# An antibody Fv against a ribonuclease P protein

The target is the ribonuclease P protein component from a Bacteroidales bacterium: MDFGFPKHEKVCFKKDIDALLESGDVVFRYPLRVLYRNNTGSECHRALFTVPKKSFKRAVVRNLLKRRMREAYRHLKHLLGGEPFCDLMFIYVAKEIKDYGSIFSKMGEILVKIAGSGTKGNDLPAADAAEVL

Starting Fv: VH: EVQLQESGPSLVKPSQTLSLTCSVTGDSVASDDWSWIRKFPGNKLEYMGYILSSGSTNYHPSLKSRISITRDTSKNQYYLQLNSVTTEDTATYYCARNSGDYWGQGTSVTVSS VL: DIVLTQSPATLSVTPGDSVSLSCRASQSVRKALHWYQQKSHESPRLLIKYANVRSSGIPSRFSGSGSGTDFTLSINSVETEDFGMYFCQQSLQSTRTFGGGTKLEIK

Predicted structure:
Amino acid sequence: MDFGFPKHEKVCFKKDIDALLESGDVVFRYPLRVLYRNNTGSECHRALFTVPKKSFKRAVVRNLLKRRMREAYRHLKHLLGGEPFCDLMFIYVAKEIKDYGSIFSKMGEILVKIAGSGTKGNDLPAADAAEVL
Amino acid sequence: EVQLQESGPSLVKPSQTLSLTCSVTGDSVASDDWSWIRKFPGNKLEYMGYILSSGSTNYHPSLKSRISITRDTSKNQYYLQLNSVTTEDTATYYCARNSGDYWGQGTSVTVSS
Amino acid sequence: DIVLTQSPATLSVTPGDSVSLSCRASQSVRKALHWYQQKSHESPRLLIKYANVRSSGIPSRFSGSGSGTDFTLSINSVETEDFGMYFCQQSLQSTRTFGGGTKLEIK
């Protein structure tokens, strides 16, 4: 099982981030909100991880939470399976620092939901673009 | 530390409604996902359903017509209601955090006339 | 519904033996398969999540493996505290299901 998270599996272009914010489907399992959409021209799932500055002023805390989300994703991304490949934006929405075990469990639930169903993820509004950027 | 405790009647008559409460400490009912599971005589487990932090629910299809899972976030409690019970609903009922890492002690419920 | 079939139903062993418990799914659950232990008069205890990840505080003698439809829980050198029921549970579908259980008992 490949647990790596190489650069080509990262969402890094503004146009792709804007597409997620504008038209992405939503899955929510507190403390994580995830925007996702089918990607075009890619042969793998791609992810990015965000922690809003308004929730955590100190960069060391934001980097800790991003690292926890990335580590959980690395170990659980196989739950997404193959096609259709998606771009995913993970947004940390809690105001408290959740431990790795909690983040891991919610990441698993989210990825199973995305992989098993393309339907009920549209009930929540897309995240505010300013909070992502 | 997260702790869960079930409360409710130990004896319910057939055709009545079983109502159970789960009281949660150490975590917020509003900010997590919560489950009801039961164990029948003979050591068989059934995942009855769960309520998400969003308020959305999912129920086992065999129970869908008679089960309700609700919560009161101001009391930090969530609830099971099972309508029209029969003797086949006799079981130990557990509340649990949906991730499976914390469980209540279980409450034994007998359905009998 | 995804049916999980556990075998054997009962496994009698002497402390120190190494054992494997089987869980088979009626259709692929990928790695969304979890293992619980339940001792007499206790609540279930999460041992393994997502096929092979030990839950916090679980001794290293417990390990899980498998993907798709075939899964194994292994216990290296069974201790007296390990006797009890073992259940697998899938979370691939919104409707979650348990296996029928394996009783691990002293020979």

Numbering is sequential along each chain. Antibody residues are marked VH or VL, and unmarked ones belong to the target.

Initially, VL covers a largely hydrophobic helical surface containing Leu76, Leu79, Phe104 and Gly108, and forms a salt bridge to Glu109. VH meets Arg29, Tyr30 and Lys106. All structures and binding changes here are computed, not measured in a laboratory. Each mutant is compared with the baseline, the best design so far.

## Mutant 1

VL Lys49 rests on Phe104. VL Tyr50 contacts Leu76, Leu79, Phe104 and Gly108 and hydrogen-bonds to the Glu109 backbone. VL Lys49 to Arg with VL Tyr50 to His: good or bad for binding?

Prediction: Bad; binding drops sharply, and no reliable pose emerges. Histidine may be too small and polar for this patch, though neither mutation is isolated.

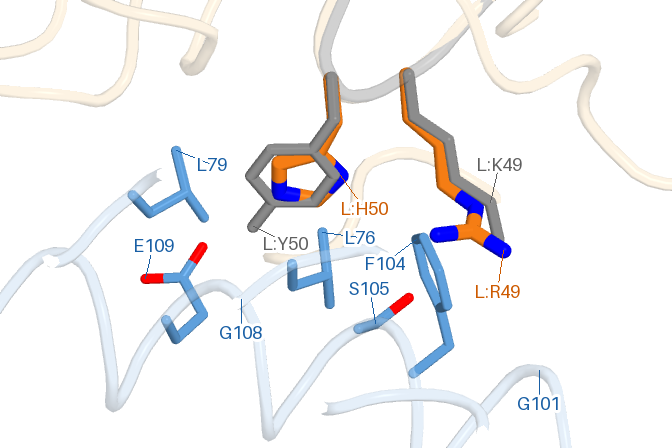
VL Tyr50 to His and VL Lys49 to Arg on the earlier pose near Leu79 and Phe104, with old side chains gray, new ones orange and target residues blue. In every panel, a dashed line is a polar contact in that particular model; the discussion ignores those that don't recur across predictions.

## Mutant 2

VL Ala32 grazes Leu79 and Val112. Does VL Ala32 to His make a poorer binder?

Prediction: Yes, far poorer, with no dependable placement. The space probably cannot hold a ring.

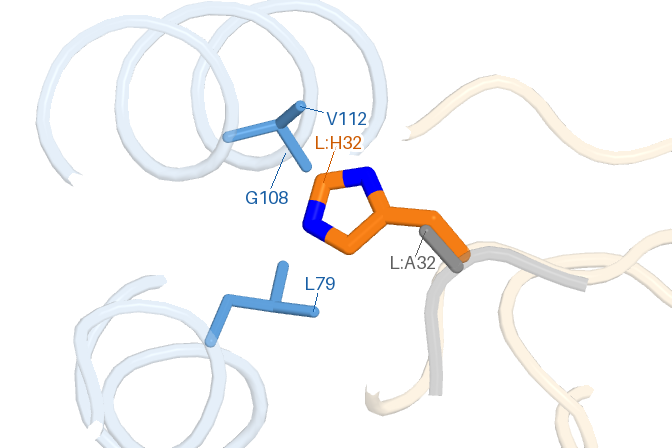
VL Ala32 to His on the earlier pose, near Leu79, Gly108 and Val112.

## Mutant 3

VL Lys31 lies against His78. True or false: VL Lys31 to Leu changes binding very little.

Prediction: False; binding improves, and this becomes the baseline. Leucine contacts Met1 and Leu79, while VL Arg30 gains packing against Leu79 and Gly81. A nonpolar side chain probably suits these hydrophobic neighbors better than a charge.

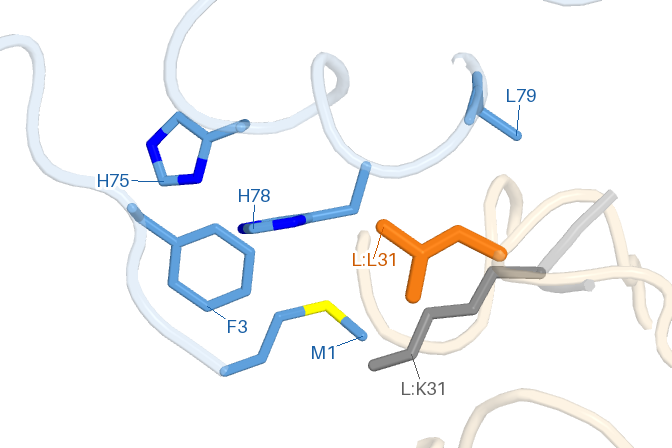
VL Lys31 to Leu, near Met1, His78 and Leu79.

## Mutant 4

VH Ser31 touches Tyr30, and VL Tyr50 covers the patch around Leu76 and Leu79. Does VH Ser31 to Thr with VL Tyr50 to Asn gain or lose affinity?

Prediction: It loses much affinity and has no trustworthy pose. Losing the aromatic ring seems a likelier cause than adding a methyl group, but the effects are not separated.

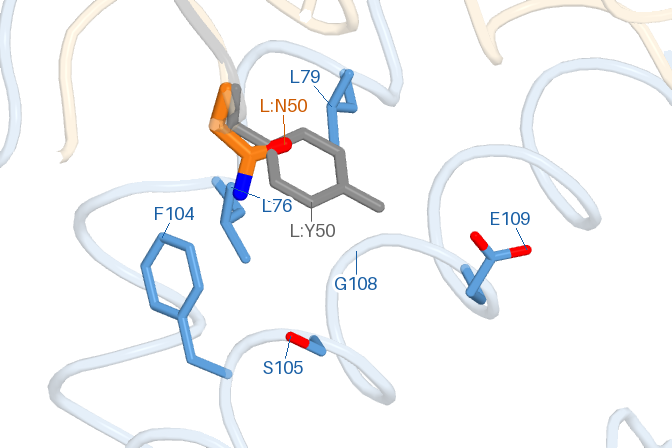
VL Tyr50 to Asn on the earlier pose, near Leu76, Leu79 and Phe104.

## Mutant 5

VH Ser53 just reaches Phe28 and Tyr30, and VL Leu92 brushes Val112. VH Ser53 to Tyr with VL Leu92 to Val: good or bad for binding?

Prediction: Good; affinity rises, and both mutations are kept. The tyrosine packs against Phe28 and Tyr30, while the valine has no lasting contact. The pose shifts: VH Asp27 gains a salt bridge to Lys98 and VH Ser31 a hydrogen bond to Glu96, while VH Leu52 leaves Arg29 and VL Arg30 leaves Leu79. Aromatic packing plausibly helps, though either mutation could contribute.

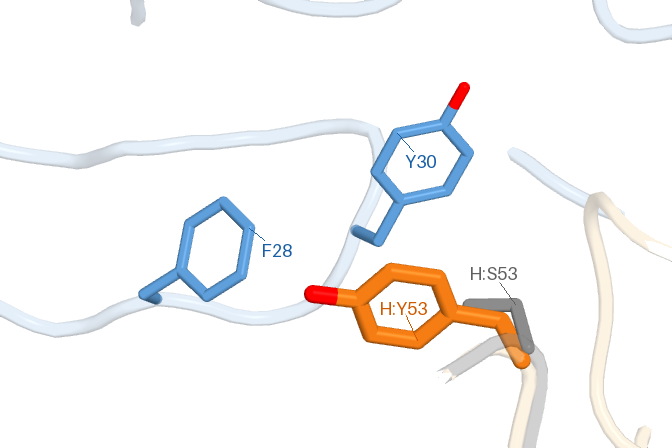
VH Ser53 to Tyr beside Phe28 and Tyr30, with the old binder laid onto the new pose.

## Mutant 6

VH Asp27 pairs with Lys98 near the like-charged Asp99, and VL Lys49 rests on Phe104. Does VH Asp27 to Gln with VL Lys49 to Tyr make a poorer binder?

Prediction: Yes, a poorer one. Tyrosine retains Phe104, but glutamine only grazes Lys98. VH Ser31 loses a hydrogen bond to Lys98, and VH Asp32 a salt bridge to Lys106. The thinner polar network may explain the decline.

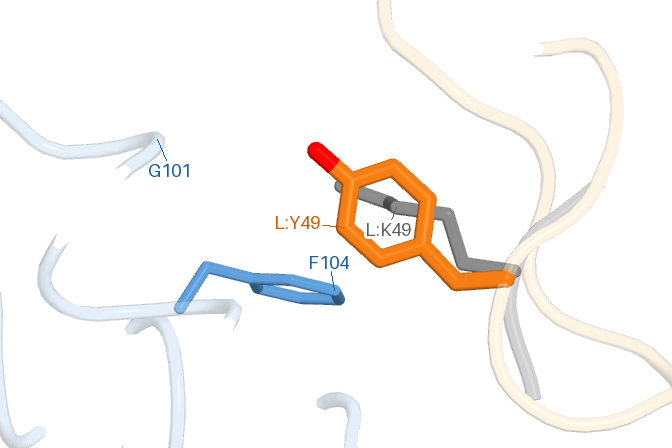
VL Lys49 to Tyr, near Gly101 and Phe104.

## Mutant 7

VH Asp33 forms a salt bridge with Lys106, and VL Asn52 brushes Met1 and His78. True or false: VH Asp33 to Tyr with VL Asn52 to Ser changes binding very little.

Prediction: False; binding deteriorates greatly. Tyrosine touches and hydrogen-bonds to Glu109, while serine has no stable contact. The pose shifts, separating VH Asp27 from Lys98. The new contacts apparently cannot replace the lost charge pairs.

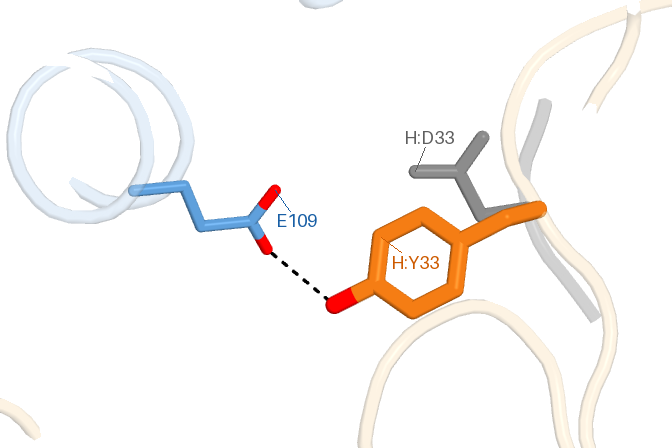
VH Asp33 to Tyr beside Glu109, with the old binder laid onto the new pose.

## Mutant 8

VL Tyr50 now contacts Leu76, Leu79, Gly108, Val112 and the Glu109 backbone, and VL Val53 touches Phe104. Does VL Tyr50 to Asn with VL Val53 to Asn gain or lose affinity?

Prediction: It loses heavily, and no convincing complex emerges. Small polar amides probably cover this hydrophobic surface poorly.

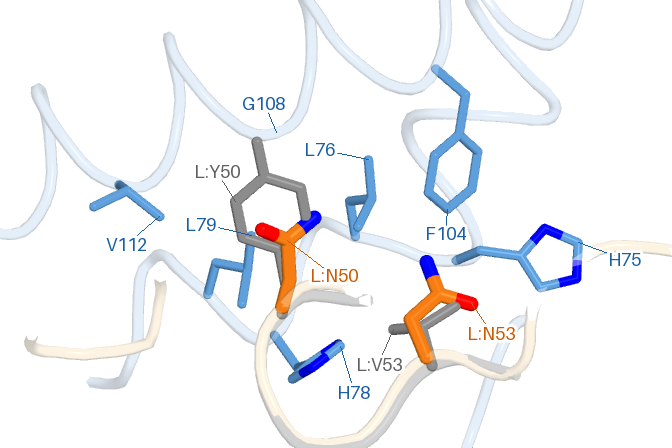
VL Tyr50 to Asn and VL Val53 to Asn on the earlier pose, near Leu79, Phe104 and Val112.

## Mutant 9

VH Asp33 pairs with Lys106, while VL Asn52 skims Met1 and His78. VH Asp33 to Leu with VL Asn52 to Ala: good or bad for binding?

Prediction: Bad; binding falls steeply, leaving the pose uncertain. As in mutant 7, losing the carboxylate is the likely cause, although VL Asn52 changes both times.

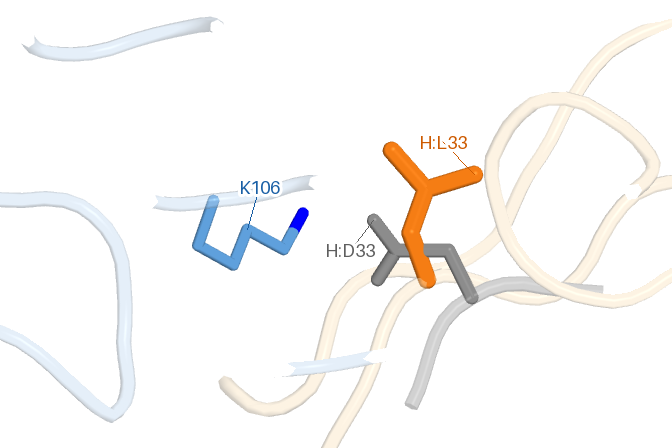
VH Asp33 to Leu, near Lys106.

## Mutant 10

Neither VH Asn98 nor VL Ser55 consistently touches the target. Does VH Asn98 to Gln with VL Ser55 to Asp make a poorer binder?

Prediction: No, a better one, and both mutations join the baseline. Glutamine just reaches Lys106 and Glu109, and aspartate finds no regular partner. These contacts do not explain the gain.

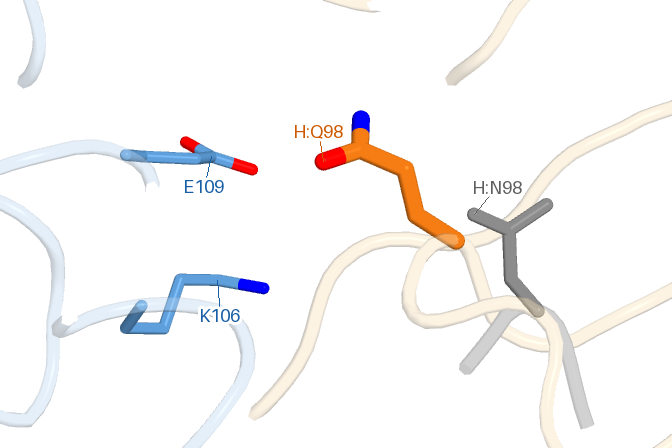
VH Asn98 to Gln, near Lys106 and Glu109.

## Mutant 11

VH Asp32 forms a salt bridge with Lys98 and hydrogen-bonds to Ser102. VL Ser94 rests on Pro125. True or false: VH Asp32 to Tyr with VL Ser94 to Phe changes binding very little.

Prediction: False; binding deteriorates severely. Tyrosine lies against Lys98 and Ser102 without those bonds, and phenylalanine merely brushes Arg29. VH Asp27 also loses its salt bridge, and VH Tyr53 leaves Phe28. Depriving Lys98 of acidic partners probably contributes.

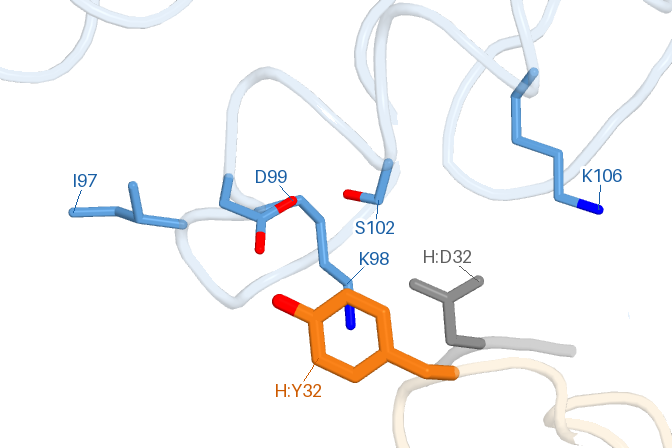
VH Asp32 to Tyr, near Lys98, Ser102 and Lys106.

## Mutant 12

VH Arg97 pairs with Asp99 near the like-charged Lys98, and VL Ser94 touches Pro125. Does VH Arg97 to Asn with VL Ser94 to Leu gain or lose affinity?

Prediction: It loses affinity. Neither new residue holds a contact, and the pose shifts, breaking the bonds from VH Asp27 to Lys98 and VH Ser31 to Glu96. Either original residue may help position the Fv.

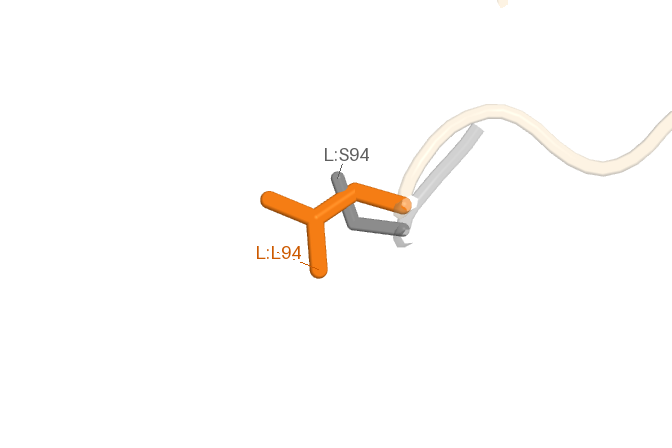
VL Ser94 to Leu, with the old binder laid onto the new pose.

## Mutant 13

VH Asp101 sits near the similarly negative Asp99, and VL Lys49 rests on Phe104. VH Asp101 to Leu with VL Lys49 to Phe: good or bad for binding?

Prediction: Bad; binding drops sharply. Leucine contacts Gly101 and phenylalanine keeps Phe104, but VL Val53 loses its hold there. With a possible repulsion removed, the contacts poorly explain so large a loss.

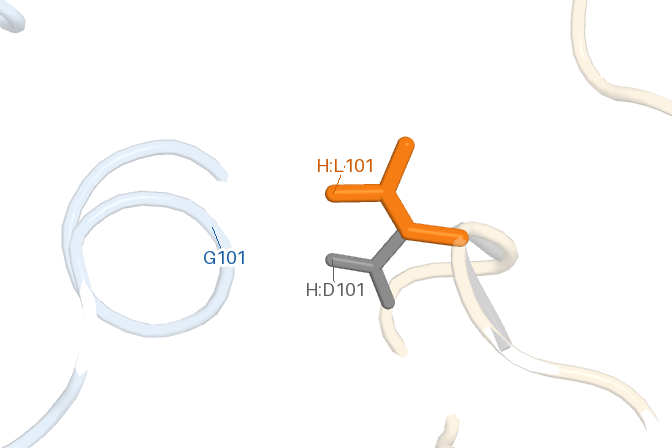
VH Asp101 to Leu, near the target's Gly101.

## Mutant 14

VH Asn58 has no lasting target contact, and VL Lys49 touches Phe104. Does VH Asn58 to Ser with VL Lys49 to Arg make a poorer binder?

Prediction: No, a roughly equivalent one, and the baseline stands. Serine also lacks a partner, while arginine, long and positive like lysine, keeps Phe104. This tolerance suggests that VL Tyr50 to His drives the loss in mutant 1.

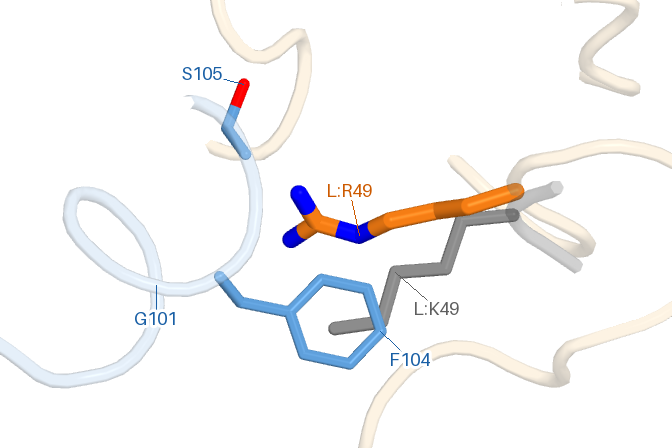
VL Lys49 to Arg, near Gly101, Phe104 and Ser105.

## What the predictions favor

Mutant 10 is the best overall, predicted to bind far better than the start. It carries VH Ser53 to Tyr, VH Asn98 to Gln, VL Lys31 to Leu, VL Ser55 to Asp and VL Leu92 to Val.

Final Fv: VH: EVQLQESGPSLVKPSQTLSLTCSVTGDSVASDDWSWIRKFPGNKLEYMGYILYSGSTNYHPSLKSRISITRDTSKNQYYLQLNSVTTEDTATYYCARQSGDYWGQGTSVTVSS VL: DIVLTQSPATLSVTPGDSVSLSCRASQSVRLALHWYQQKSHESPRLLIKYANVRDSGIPSRFSGSGSGTDFTLSINSVETEDFGMYFCQQSVQSTRTFGGGTKLEIK

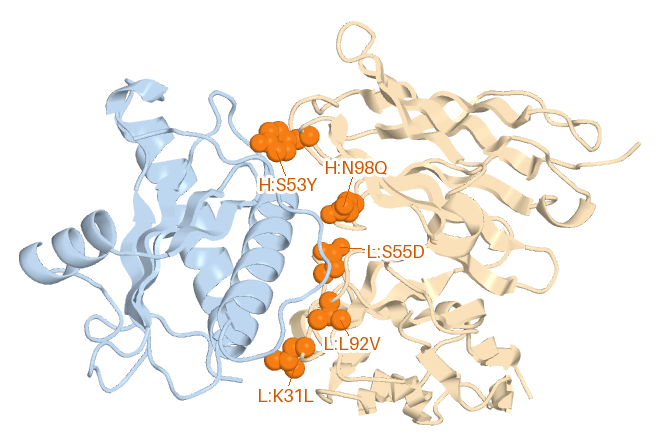
The final complex, with the target pale blue, the binder pale orange and side chains that differ from the start as orange spheres.

On the target's helical face, the predictions favor hydrophobic coverage: a large ring at VL Tyr50, nonpolar side chains at VL Leu31 and VL Val53, and a small one at VL Ala32. Lysine or arginine suits VL position 49. VL Arg96 pairs with Glu109 but is never varied.

From VH, they favor complementary charges: VH Asp27 and VH Asp32 for Lys98, VH Asp33 for Lys106, and VH Arg97 for Asp99. VH Ser31 adds hydrogen bonds, and VH Tyr53 supplies a ring for Phe28 and Tyr30.

They disfavor removing those VH charges, putting smaller polar residues at VL position 50, or placing histidine at VL position 32. Aromatics at VL position 49, bulky hydrophobics at VL position 94 and leucine at VH position 101 also accompany losses. Only VL positions 31 and 32 are mutated alone, so the other preferences are inferred from paired mutations and modelled contacts.